The target is a (2Fe-2S) ferredoxin domain-containing protein from Bradymonadales.

Target sequence: MKPVDTSFCLAHLLVCVNERHGSSLPSCANKDAEAIYQRLRDWIEAHGMLSRIWLTRTGCLGWCHVQGTTVAIYPQNIWYRALTLEDCDRLIAEHLEPLLR

Starting antibody Fv, numbered sequentially along each chain: VH: EVQLQESGPSLVKPSQTLSLTCSVTGDSITSDMWSWIRKFPGNKLEYMGYIGVFGFTYYHPSLKSRISITRDTSKNQYYLQLNSVTTEDTATYYCASYDGDVWGAGTTVTVSS VL: DIVLTQSPATLSVTPGDSVSLSCRASQSVYSALHWYQQKSHESPRLLIKYASKLVSGIPSRFSGSGSGTDFTLSINSVETEDFGMYFCQQTLKYPYTFGGGTKLEIK

All structures and binding changes here were predicted by computer, not measured.

The first design swapped heavy F54->E and light S31->W, and was predicted to impair binding greatly. F54 had packed against target E97 and P98, while S31 hydrogen-bonded to target D32. The variant could not be placed reliably. Charge repulsion from E97 or crowding by the tryptophan could have been responsible.

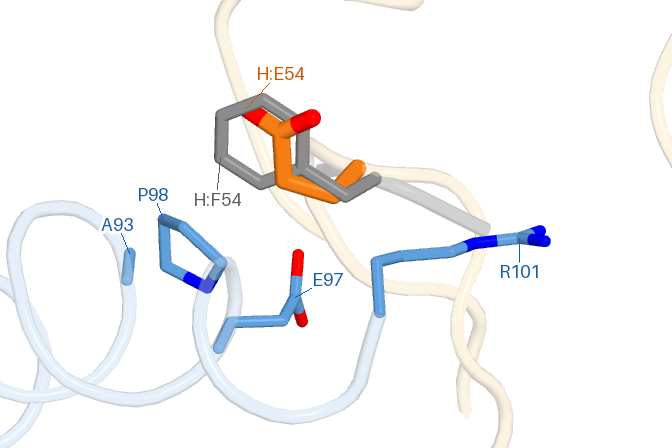
Heavy F54->E near target E97 and P98, with the old side chain gray, the new one orange and target residues blue. Here and below, any dashes link polar atoms that lie close in one sampled model; some don't hold up in repeat predictions, and the text doesn't count them.

Heavy G52->Y with light L92->G ranked far lower than the starting design, still the reference. G52 had only grazed target E97, and L92 had rested on target A35. No dependable complex emerged, perhaps because the ring needed too much room or the glycine gave up useful packing.

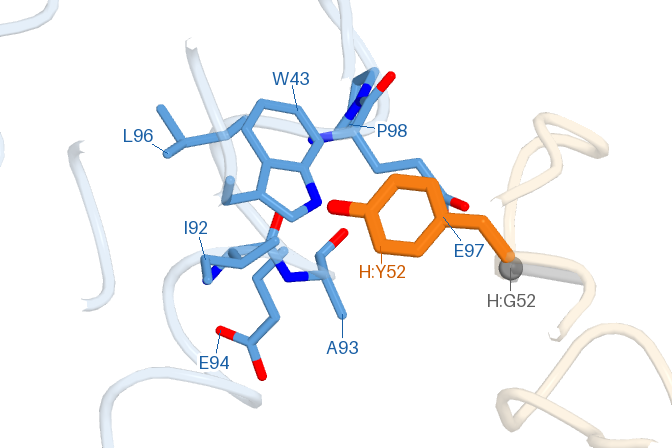
Heavy G52->Y overlaid on the reference pose, near target W43 and E97.

Pairing light Y30->G with light K49->Y brought a large predicted loss. Y30 had lain against target E34 and A35, and the framework residue K49 had formed a salt bridge with target E86. The swaps removed both a packing surface and a complementary charge, and the binding mode became uncertain.

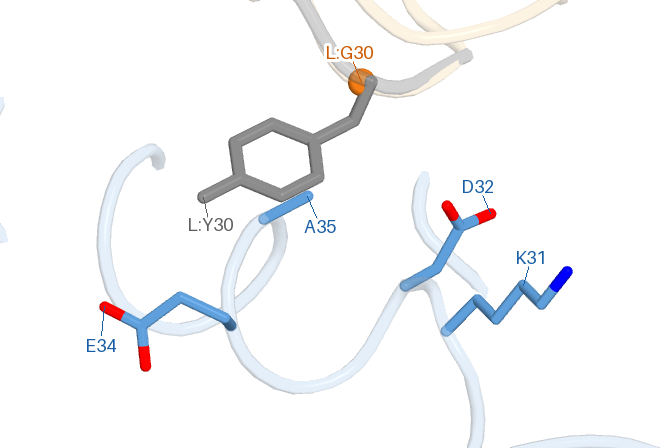
Light Y30->G overlaid on the reference pose, near target E34 and A35.

Heavy F54->I and heavy T57->N, both in CDR-H2, were together predicted to improve binding. Isoleucine stayed against target E97 and reached R101 in place of P98. Where T57 had brushed target H47, N57 made a backbone hydrogen bond, suggesting that the loop sat differently. Either swap could have supplied the gain, and both were carried into the new reference.

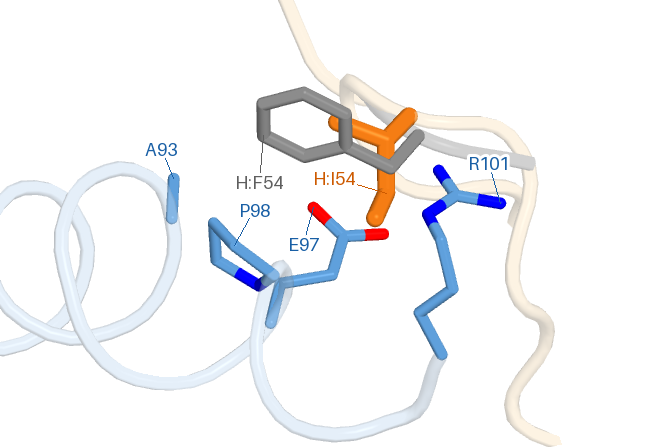
Heavy F54->I beside target E97, P98 and R101.

On its own, light Y30->L ranked far lower. The tyrosine's packing on target E34 and A35 gave way to an unresolved pose. Leucine is hydrophobic but lacks the flat ring and hydroxyl, so greasiness alone seemed insufficient here.

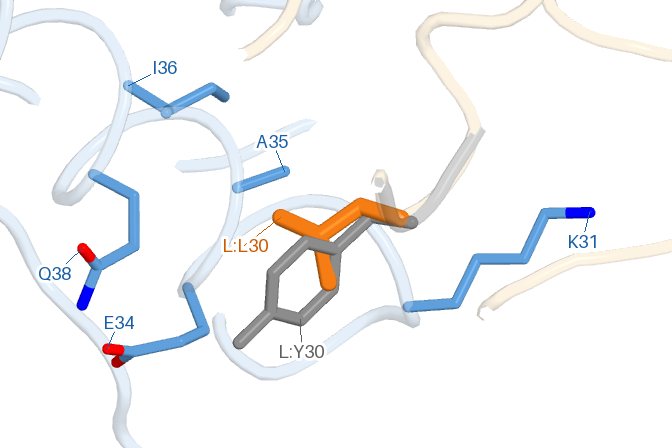
Light Y30->L overlaid on the reference pose, near target E34 and A35.

The single swap heavy M33->W gave a predicted gain. Methionine in CDR-H1 had hardly reached target D89. Tryptophan packed against the target's helical D89, I92 and A93 and hydrogen-bonded to E97. Its broad indole probably filled underused space while offering an NH to the acid. This design became the reference.

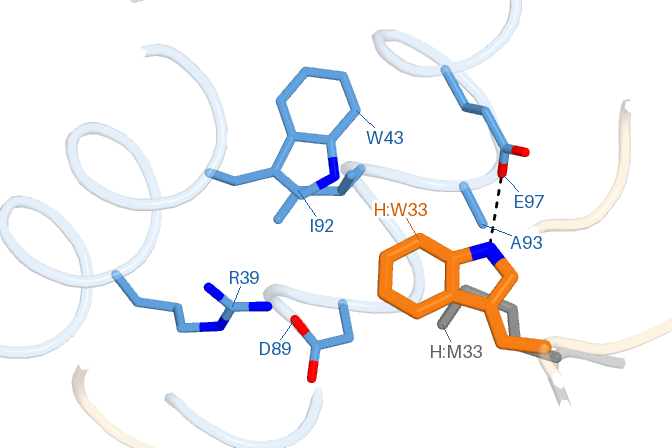
Heavy M33->W among target D89, I92, A93 and E97.

Light Y50->R plus light Y94->R was predicted to impair binding severely. Y50 had packed on target L85 and E86. Y94 had lain against target R39, D42, W43 and A46, hydrogen-bonding to R39 and, through backbone, to D42. No trustworthy pose remained. Despite the nearby acids, arginines may have replaced the rings poorly, and R94 risked repelling target R39.

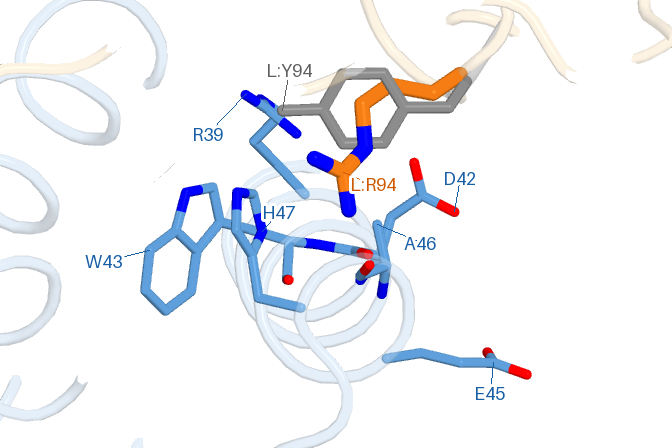
Light Y94->R overlaid on the reference pose, near target R39, D42, W43 and A46.

A large predicted loss followed heavy I54->M with light Y50->K. In the reference, I54 packed on target E97 and P98 and made a backbone hydrogen bond to E97. The variant's placement was unclear. A positive residue at light 50 had again accompanied a loss despite neighboring target E86, though the flexible methionine could also have contributed.

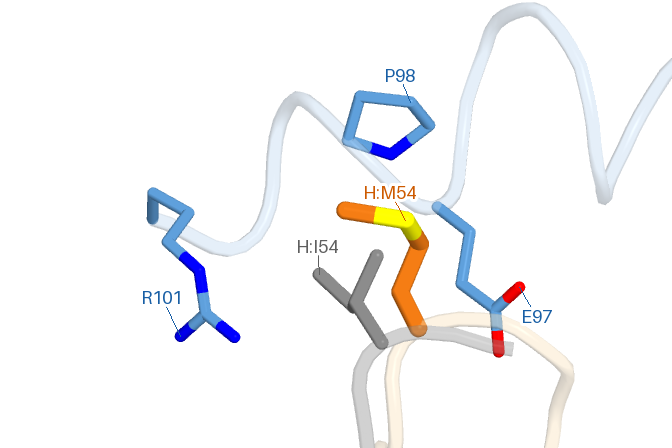
Heavy I54->M beside target E97, P98 and R101.

Heavy G52->Q with heavy V53->S ranked about level with the reference. Unlike glycine, glutamine hydrogen-bonded to target W43 and H47 and packed on E97. S53 kept valine's backbone hydrogen bond to E97, while light K93 lost its packing on target D42. Position 52 could therefore hold a larger side chain in this pairing, but the added bonds brought no net benefit, and neither swap was kept.

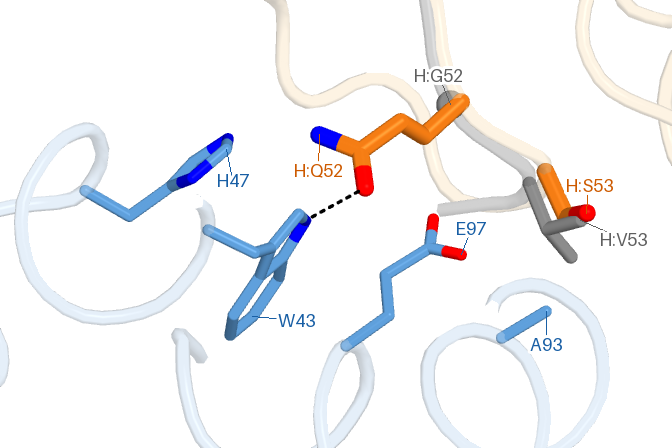
Heavy G52->Q and V53->S near target W43, H47 and E97.

Light Y50->F left predicted binding essentially unchanged. Phenylalanine packed on target L85 and E86 just as tyrosine had, so the hydroxyl appeared dispensable. The reference retained tyrosine.

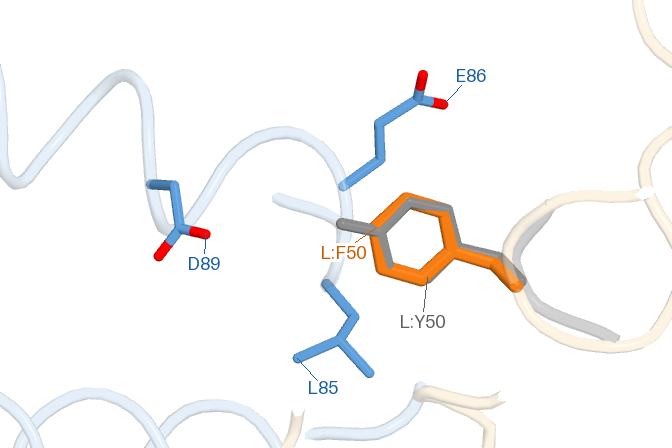
Light Y50->F against target L85 and E86.

Heavy Y98->N and heavy D99->S, in CDR-H3, together ranked higher. Y98 had hydrogen-bonded to target R39 and D89 and packed on D89, whereas N98 scarcely met D89. Neither residue at 99 made a lasting target contact. Elsewhere, heavy W33 gained packing on target W43, heavy Y50 a hydrogen bond to H47, and heavy Y58 packing on A46, while light Y94 stopped packing on D42. A smaller, less acidic loop may have let the heavy chain settle better. Both swaps joined the reference, their separate effects unknown.

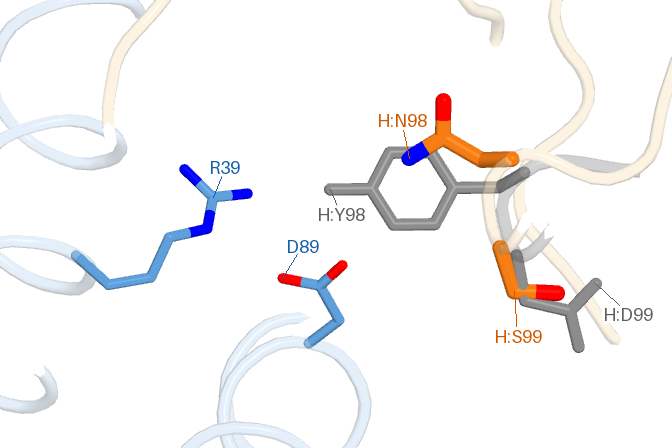
Heavy Y98->N and D99->S near target R39 and D89.

Heavy W33->Y with light Y96->F produced a predicted loss. Y33 kept the hydrogen bond to target E97 and the packing on A93, but lost W43, D89 and I92. F96 still packed on target R39 but had no hydroxyl to bond with it. Heavy Y50 also lost its hydrogen bond to target W43. Both reduced coverage and missing bonds plausibly mattered.

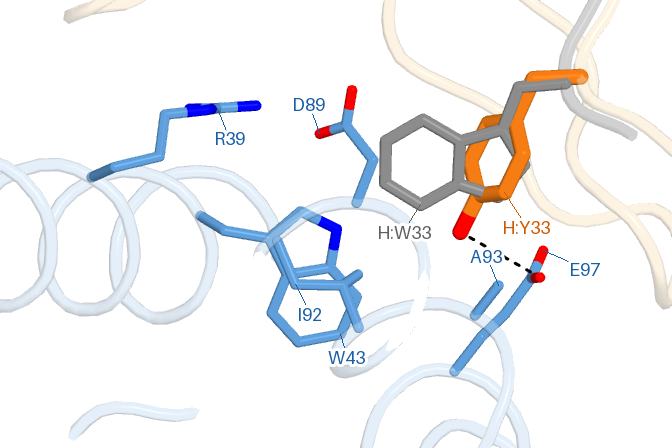
Heavy W33->Y among target W43, D89, I92, A93 and E97.

Swapping heavy Y50->F and heavy N98->D ranked far below the reference. Y50's hydrogen bonds to target W43 and H47 were replaced by packing on H47 alone. D98 lost asparagine's faint contact with target D89, and heavy F56 came off target R101. The missing hydroxyl, an acid placed near D89, or both could explain the drop.

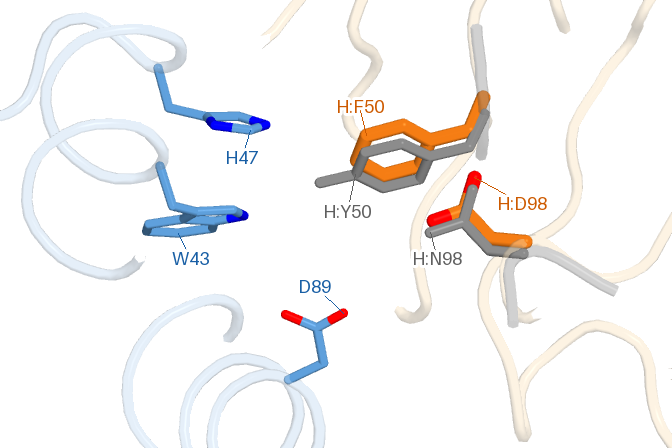
Heavy Y50->F and N98->D with target W43, H47 and D89.

Light S31->A was predicted to be roughly neutral. Serine's hydrogen bond to target D32 gave way to glancing contacts with D32 and L85, and light L92 lost its packing on target A35. That bond to a target loop apparently contributed little. Serine stayed in the reference.

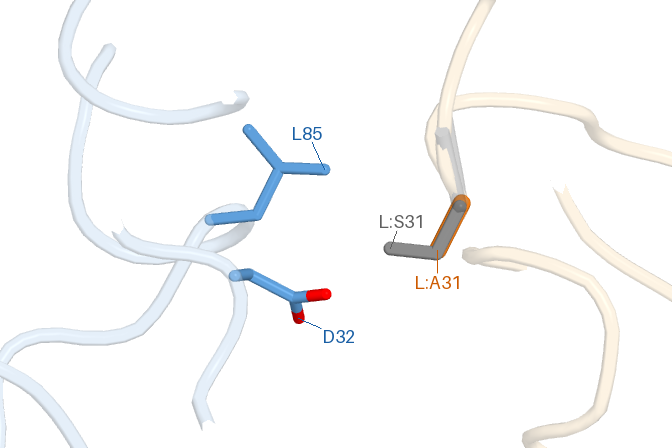
Light S31->A near target D32 and L85.

Heavy G52->V with heavy N57->Y was predicted to impair binding sharply. G52 had skimmed target E97, and N57 had made the backbone hydrogen bond to target H47. With no credible pose, contacts could not explain the loss, though a branched valine or bulky tyrosine might have distorted CDR-H2.

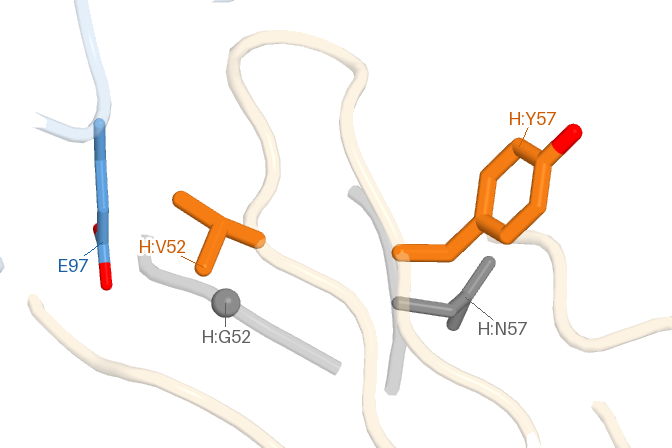
Heavy G52->V and N57->Y, with target E97.

The best design carried heavy M33->W, F54->I, T57->N, Y98->N and D99->S, with the light chain unchanged. It ranked far higher than the start and had a confidently predicted interface.

Its sequence: VH: EVQLQESGPSLVKPSQTLSLTCSVTGDSITSDWWSWIRKFPGNKLEYMGYIGVIGFNYYHPSLKSRISITRDTSKNQYYLQLNSVTTEDTATYYCASNSGDVWGAGTTVTVSS VL: DIVLTQSPATLSVTPGDSVSLSCRASQSVYSALHWYQQKSHESPRLLIKYASKLVSGIPSRFSGSGSGTDFTLSINSVETEDFGMYFCQQTLKYPYTFGGGTKLEIK

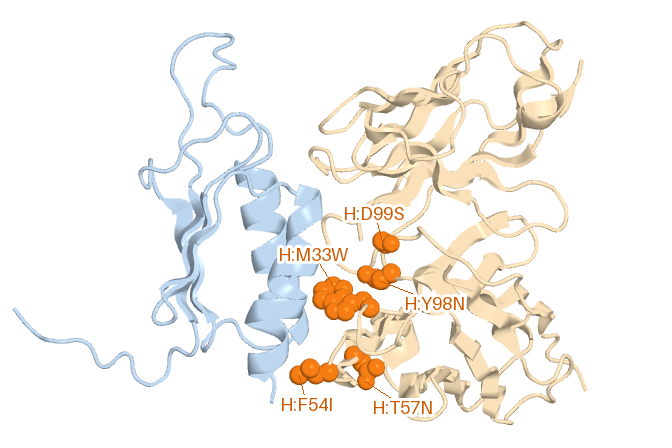
The whole final complex, with the target pale blue, the binder pale orange and the changed side chains as orange spheres.

Against this mostly helical site, the predictions favor aromatic packing combined with well-placed hydrogen bonds. The clearest single swaps support tryptophan at heavy 33, spanning target W43, D89, I92, A93 and E97, and tyrosine at light 30, against target E34 and A35. Paired swaps suggest keeping tyrosines at heavy 50, for target W43 and H47, and at light 94 and 96, for target R39. Light 50 accepts tyrosine or phenylalanine over target L85 and E86, while light K49 and K53 supply salt bridges to E86. Light 31 accepts serine or alanine.

In the heavy chain, the predictions also favor I54 with N57, facing target E97 and H47 respectively, and the small, neutral pair N98 and S99. They disfavor leucine at light 30. More tentatively, since these swaps came in pairs, they argue against acids at heavy 54 or 98, positive residues replacing the rings at light 50 or 94, and tyrosine or valine at heavy 52.